# Substitutions in a minibinder against a Trichinella protein

The target was the Paraneoplastic antigen Ma-like C-terminal domain-containing protein from Trichinella, possibly represented here by a single domain.

Target sequence: MAMLNQIEAFQPENGASWELYVERLNFYFEANDITSAEKKRAILMSVCGPSAFVMIRSLLTPRSLNEVTFEEIVSKVKEHFNPAPSEIVFRLRFHKRSQRLNENITEYVAALRNLSENCNFGNTLDDMLRDRFVGGIREEAIQRRLLAEPNLTFDLAQKIAIAAETAHKNTEEIRTANNEFASIQQDYHSNAHKSCTDDHCNIAFHTLCS

Starting binder: NMSPYERELERVLDALERYFERREAQGDPDAAEAIYIIRKLKALLRDGGSKNAKELERLMDQLLKFFQ

Modelled complex:
Amino acid sequence: MAMLNQIEAFQPENGASWELYVERLNFYFEANDITSAEKKRAILMSVCGPSAFVMIRSLLTPRSLNEVTFEEIVSKVKEHFNPAPSEIVFRLRFHKRSQRLNENITEYVAALRNLSENCNFGNTLDDMLRDRFVGGIREEAIQRRLLAEPNLTFDLAQKIAIAAETAHKNTEEIRTANNEFASIQQDYHSNAHKSCTDDHCNIAFHTLCS
Amino acid sequence: NMSPYERELERVLDALERYFERREAQGDPDAAEAIYIIRKLKALLRDGGSKNAKELERLMDQLLKFFQ
Repeated sequence: MAMLNQIEAFQPENGASWELYVERLNFYFEANDITSAEKKRAILMSVCGPSAFVMIRSLLTPRSLNEVTFEEIVSKVKEHFNPAPSEIVFRLRFHKRSQRLNENITEYVAALRNLSENCNFGNTLDDMLRDRFVGGIREEAIQRRLLAEPNLTFDLAQKIAIAAETAHKNTEEIRTANNEFASIQQDYHSNAHKSCTDDHCNIAFHTLCS
Repeated sequence: NMSPYERELERVLDALERYFERREAQGDPDAAEAIYIIRKLKALLRDGGSKNAKELERLMDQLLKFFQ
């Protein structure tokens, strides 16, 4: 392997072409009569550089590097940089999705999980669900409670939000009972209809913090 | 100054831009409009995601129409 020093690291952050990098690796393999899939994988992981190494490991989770072939790694990274149109669309829909007016917390969680099924987030899935969930919650009070929680996980976020939703509902029932009592003492007029009927009020791209 | 969430959205937009650039090379008549929308989305996101939230939502709705 006297020629390994001639294969520069792949730097994904600099817009480098993965396809061109793999093409150069395949010329190296051909020139040196390297045909073993395990040897090809070992060479790639040895020369790709720290940024590429971390990226590749992330893309393969939960499988370890020993469980995948060179060709599977090449395919997975190619998919990462050129995802299928349906995966791209699901990721876009996921990032846009906020809690709808008539949607309770459990229904919103289910909708986010459904959209995420085809997003291929890998080991970042729980972080993506947590961040989207917090950013997309309709009730500002619940959102503030979640932002105040140290070491928030998606599971904990769900539990807190459900409890807060129950408390909010009980408060509204108390207020409704008080209004009904007040209307017994005077003519009651129907409420103005709350017209926030769609997710036009959503705050889909606000960060949880910066 | 972008959050991890905003960086991931930018990566999605980068991938869509590359997709439509390939489609433009193949003669797709919708590709130029989609690329324009994507570049505008990326510029707005870099300018400030929370500041531009309504316009980002509107443009993302327009972009999603290419996939209906």

All structures and binding effects were computed, with a model scoring each interface, and none was measured.

## 1. L16D

With L16D, predicted affinity fell sharply, and the model could not place the binder reliably. The binder's Leu16, in helix 1, had rested against target Ile88 and Leu92. Aspartate is shorter and charged, and pulling it out of water against nonpolar side chains probably cost too much. The starting design remained the incumbent.

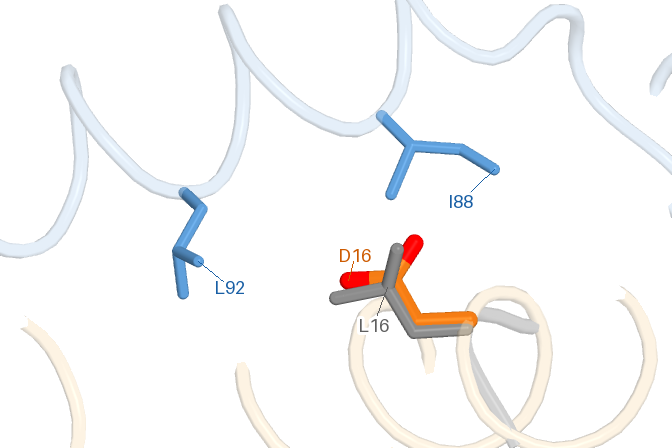
L16D beside target Ile88 and Leu92, with the old side chain gray, the new one orange and target residues blue. Throughout, dashed lines are the polar contacts of just the one model drawn; a bond that most other predictions lack is treated as absent in the text.

## 2. L56F and L63K

The helix 3 pair L56F and L63K was predicted to be severely damaging, leaving no trustworthy docking arrangement. Binder Leu56 had made no regular target contact, whereas Leu63 had touched target Leu92. A charged lysine could have spoiled that hydrophobic contact, but the bulkier phenylalanine might also have disturbed the binder's own packing.

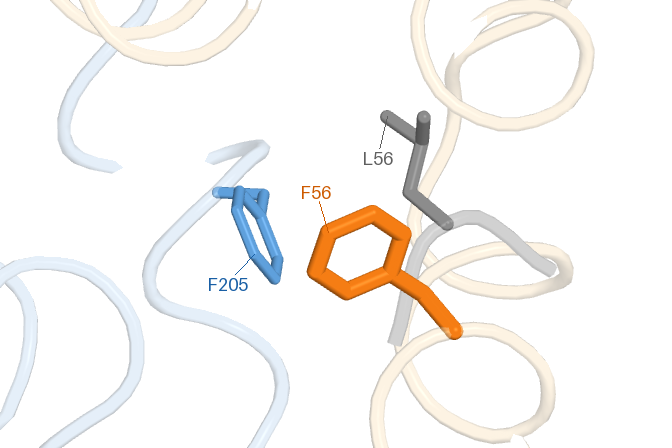
L56F shown with target Phe205.

## 3. Y19S and S50Q

The mutant carrying Y19S and S50Q was inferior by the score. In helix 1, binder Tyr19 had lain against target Pro85, a contact that serine did not keep. Loop position 50 had no lasting target partner before or after. The binder shifted, and its Met60 left target Leu92. Losing the ring was a plausible cause, though this pair could not establish it.

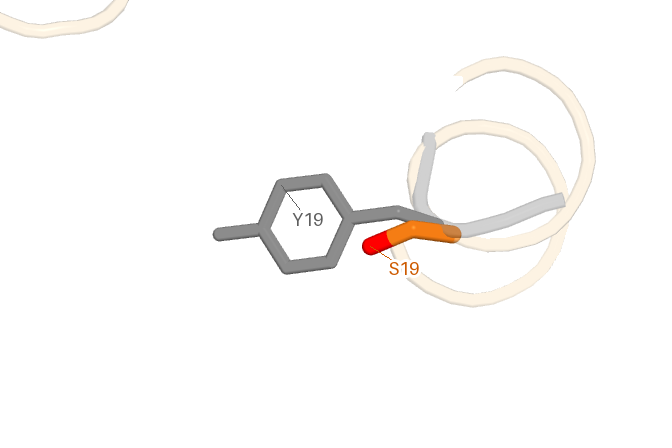
Y19S, with no target residue near enough to draw.

## 4. E57Q and L63N

Predicted affinity dropped steeply with E57Q and L63N, and the binder's position became uncertain. Both lay in helix 3. Glutamine removed the charge with which binder Glu57 had formed a salt bridge to target Lys96, while asparagine put a polar amide where Leu63 had met target Leu92. Either loss could have mattered.

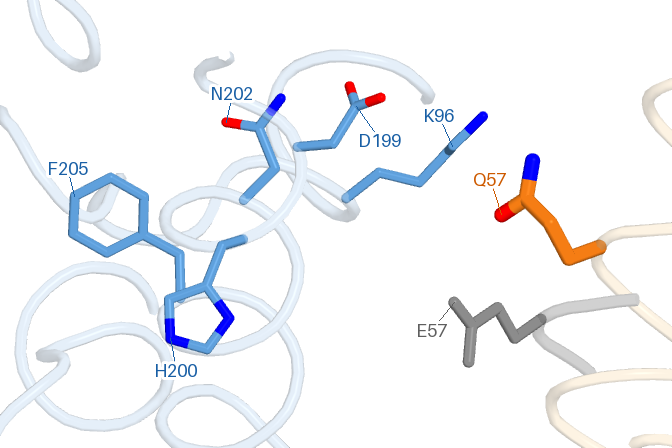
E57Q with target Lys96, Asp199, His200, Asn202 and Phe205.

## 5. D61E and F67Y

Together, D61E and F67Y were predicted to be damaging, although both are conservative changes. In helix 3, binder Glu61 kept the salt bridge to target Lys96 but lost the packing that aspartate had made there. Tyr67 met target Val89 as phenylalanine had. A few contacts even appeared elsewhere, so the contacts offered no clear explanation.

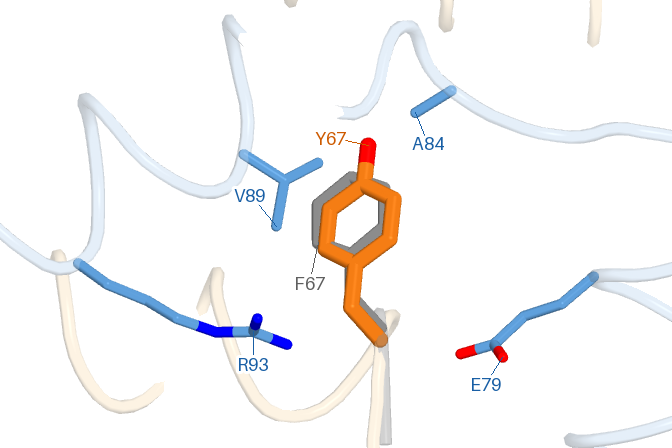
F67Y among target Glu79, Ala84, Val89 and Arg93.

## 6. R22T and M60Y

R22T with M60Y proved far inferior by the score, and no dependable complex emerged. Binder Arg22, in helix 1, had lacked a consistent target partner, while Met60, in helix 3, had lain against target Leu92 and Lys96. A rigid ring may not have fitted where flexible methionine had. Threonine, a poor helix former, could also have contributed.

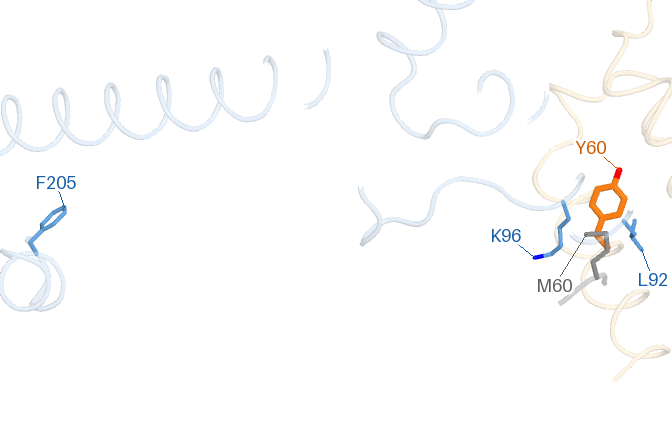
M60Y with target Leu92, Lys96 and Phe205.

## 7. V12Y

V12Y lowered predicted affinity. In helix 1, binder Val12 had touched only target Arg91, and tyrosine reached Ile88, Leu92 and His95 as well. However, binder Glu8, Asp61 and Leu63 lost their packing against target His95, Lys96 and Leu92, respectively. The large ring apparently gained its contacts at the expense of the surrounding fit.

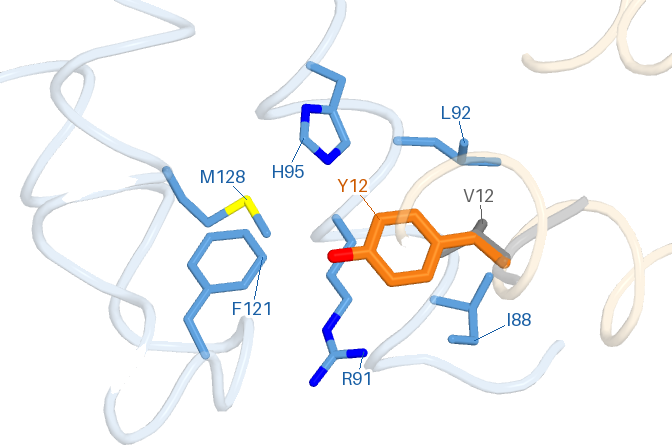
V12Y among target Ile88, Arg91, Leu92, His95, Phe121 and Met128.

## 8. L63V and L64A

Shortening two helix 3 leucines, through L63V and L64A, was predicted to be damaging. Binder Val63 still reached target Leu92. Leu64 had pressed against target Leu92 and Arg93, but alanine only grazed Leu92 and Lys96. Reduced hydrophobic burial at position 64 was a reasonable explanation, although that substitution was not tested alone.

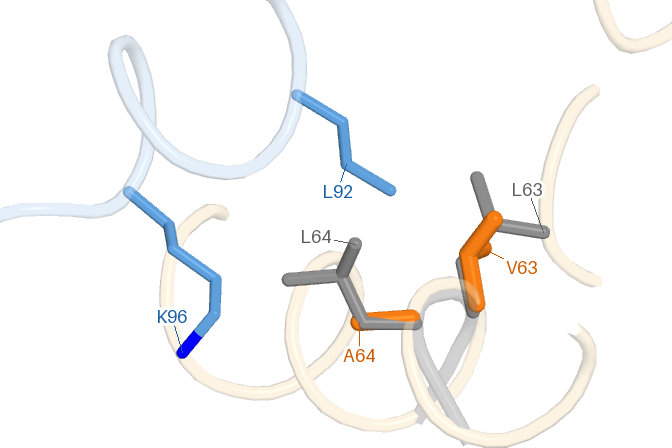
L64A and L63V beside target Leu92 and Lys96.

## 9. A15K

The A15K mutant was inferior to the incumbent by the score. Binder Ala15, in helix 1, had made no sustained target contact. Lysine reached target Ile88, and the binder moved on the target. The new contact brought a long, charged side chain to a nonpolar spot, which may have unsettled the fit.

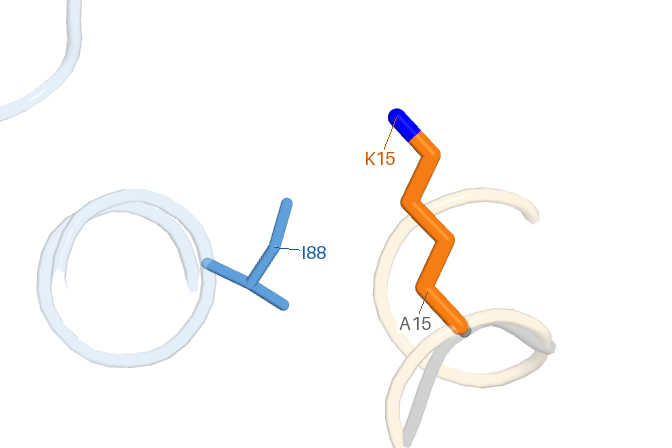
A15K next to target Ile88.

## 10. Y19N

Predicted affinity fell a long way with Y19N alone. Like serine earlier, asparagine failed to keep binder Tyr19's contact with target Pro85, and the binder again shifted. Its Glu8 also lost packing against target His95. Aromatic rings stack well on proline, and both results suggested that a small polar residue could not hold this edge of the interface.

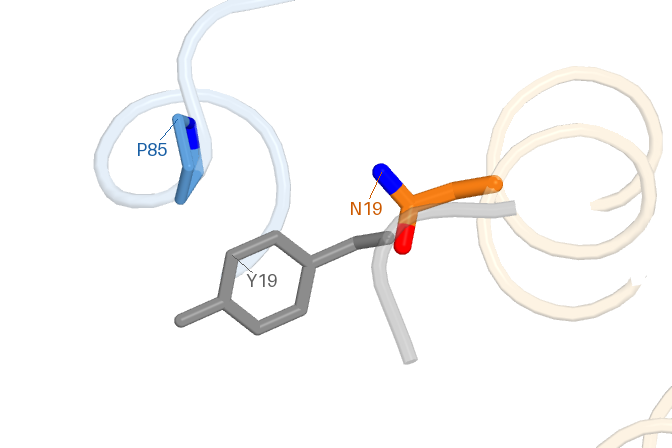
Y19N with target Pro85.

## 11. R18M

R18M was predicted to be tolerated, scoring about level with the incumbent. Neither arginine nor methionine at this helix 1 position engaged the target consistently, which probably explained why the charge was dispensable. With no clear gain, the substitution was not kept.

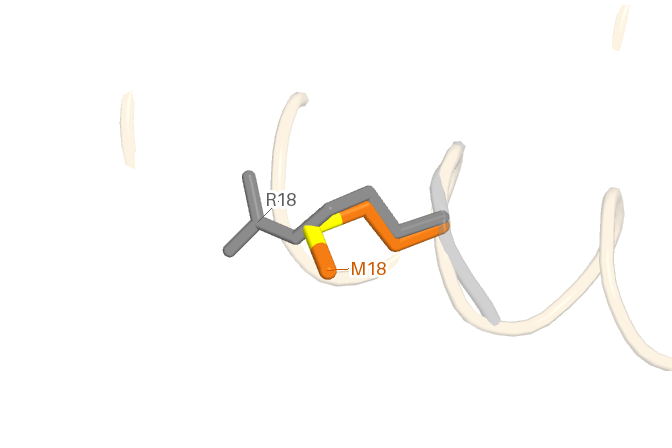
R18M, with no target residue close enough to show.

## 12. S50L

With S50L, predicted affinity rose, and this mutant became the incumbent. Neither serine nor leucine at this loop position held a target contact, so the benefit seemed indirect. Binder Tyr5, Glu8 and Arg23 gained packing against target Asp131, Phe121 and Lys78, respectively, while Tyr5 lost its hydrogen bond to the backbone of target His95. Leucine may have altered how the loop settled, but the contacts did not reveal a mechanism.

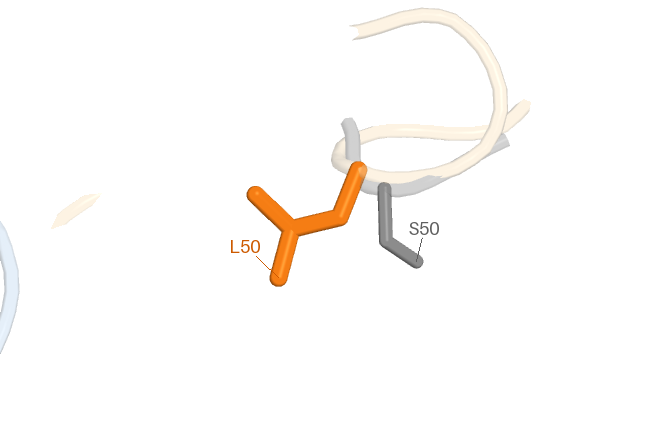
S50L, with no target residue within drawing range.

## 13. Y5A and L9F

The helix 1 pair Y5A and L9F was predicted to be advantageous, and both joined S50L in the incumbent. Binder Tyr5 had hydrogen-bonded to target His95 and Arg132 and packed against them and Asp131. Alanine instead nestled against target Met128 and Asp131, bonding to the latter through its backbone. Phe9 kept the contact that leucine had made with target His95.

Elsewhere, binder Glu8 gained a hydrogen bond to target His95, and Leu50 reached target Gly135 and Leu147, although binder Arg23 lost a salt bridge to target Glu19. Trading bulk between neighboring helical turns may have seated the binder more closely, but neither substitution could be credited separately.

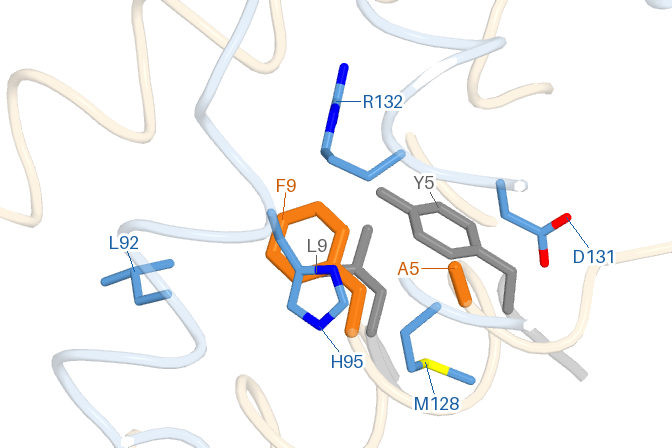
Y5A and L9F with target Leu92, His95, Met128, Asp131 and Arg132.

## 14. L16A and F67S

A large fall in predicted affinity followed L16A and F67S. Binder Leu16 had covered target Ile88 and Leu92, whereas alanine just brushed Ile88. Phe67 had met target Ala84 and Val89, whereas serine scarcely reached Val89. Both helices thus lost hydrophobic contact. Together with L16D, this suggested that position 16 needed a sizeable nonpolar side chain, though F67S may have shared responsibility here.

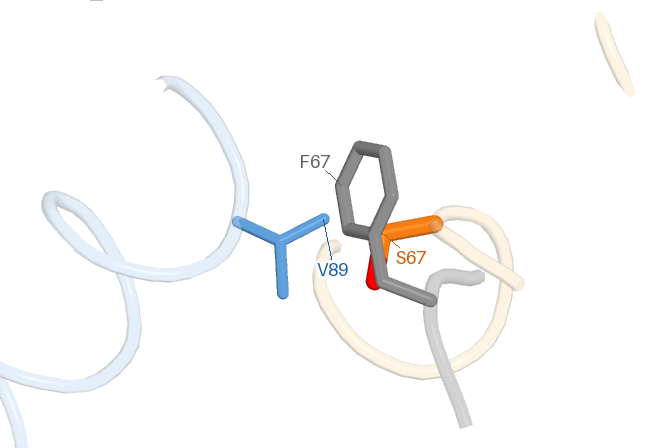
F67S beside target Val89.

## 15. S3N and M60S

The mutant with S3N and M60S was superior by the score and replaced the incumbent. In the binder's N-terminal loop, Asn3 packed against target Asp131, which serine had only skimmed. Ser60 kept methionine's contact with target Lys96 but gave up Leu92 and His95. Meanwhile, binder Phe9 gained target Leu92, and Glu8 gained packing against target Arg91.

A smaller residue at position 60 may have made room for Phe9. A crowded site would also fit the earlier result with M60Y, but both observations came from double mutants.

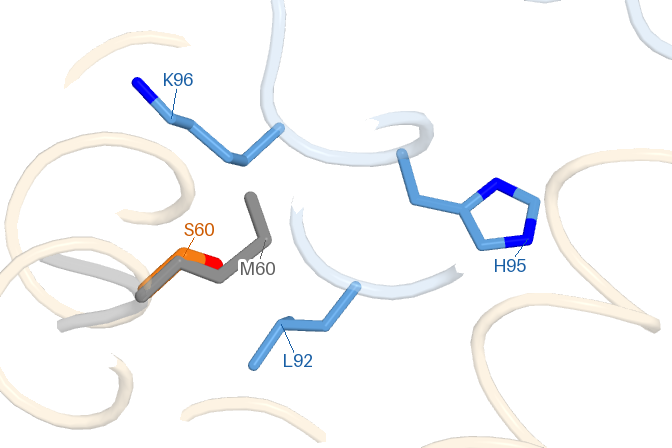
M60S with target Leu92, His95 and Lys96.

## 16. A5S and L50W

A5S with L50W reduced predicted affinity, so neither was kept. Binder Ser5 retained the backbone hydrogen bond and packing with target Asp131 but lost Met128. Trp50 left leucine's partners, target Gly135 and Leu147, for His95, Lys96 and Arg132. Binder Glu8 lost packing against target Arg91, and Glu57 lost a hydrogen bond to target Ser98. Either the added hydroxyl or the much larger ring could have disturbed the fit.

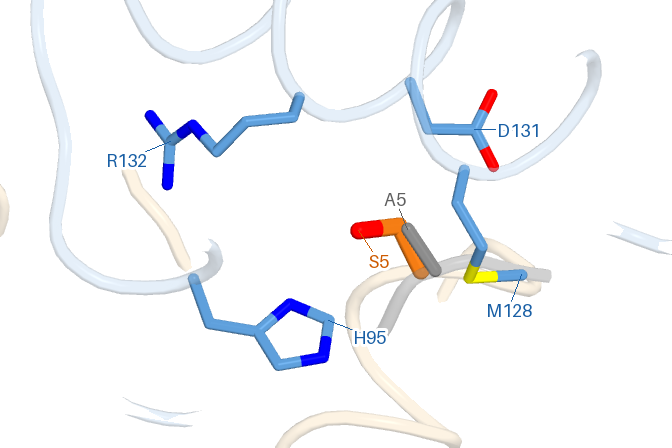
A5S with target His95, Met128, Asp131 and Arg132.

## The best design and what the target favored

The best design carried S3N, Y5A, L9F, S50L and M60S. It was far superior to the start by the score, and its interface was predicted with confidence.

Final binder: NMNPAEREFERVLDALERYFERREAQGDPDAAEAIYIIRKLKALLRDGGLKNAKELERLSDQLLKFFQ

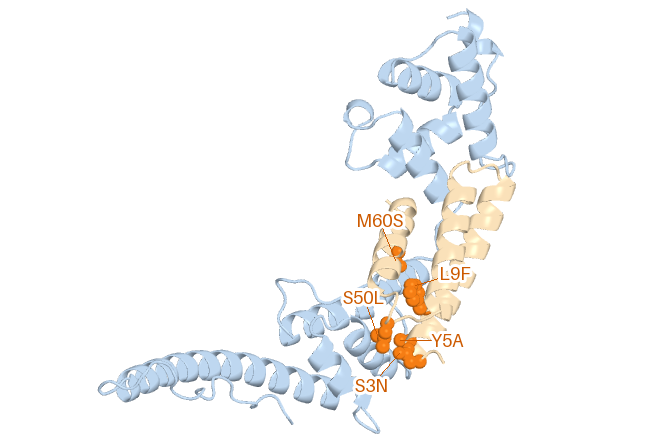
The whole final complex, with the target pale blue, the binder pale orange and side chains differing from the start as orange spheres.

The predictions favored a hydrophobic center over target Ile88, Val89 and Leu92, supplied by binder Phe9, Val12, Leu16, Leu63, Leu64 and Phe67. They also favored tyrosine at binder position 19, which ended up against target Asn82, Pro83 and Ala84, hydrogen-bonded to the Asn82 backbone. Single substitutions gave the clearest support for Val12, Leu16 and Tyr19.

Around that center, acidic binder residues met basic target residues in the model: Glu8 with Arg91, Glu57 with Lys96 and Arg100, Asp61 with Lys96, and Asp28 and Asp30 with Lys78. None of these charges was tested alone. The best-scoring combination also had small residues at binder positions 5 and 60, asparagine at 3 beside target Asp131, and leucine at 50 against target Gly135 and Leu147.

The predictions argued against charging or shrinking the central hydrophobic residues, putting small polar residues at binder position 19, and placing lysine at 15. Large rings were disfavored at position 12 and, less certainly, at 50 and 60. Overall, they favored side chains sized to the available space over those that merely touched more of the target.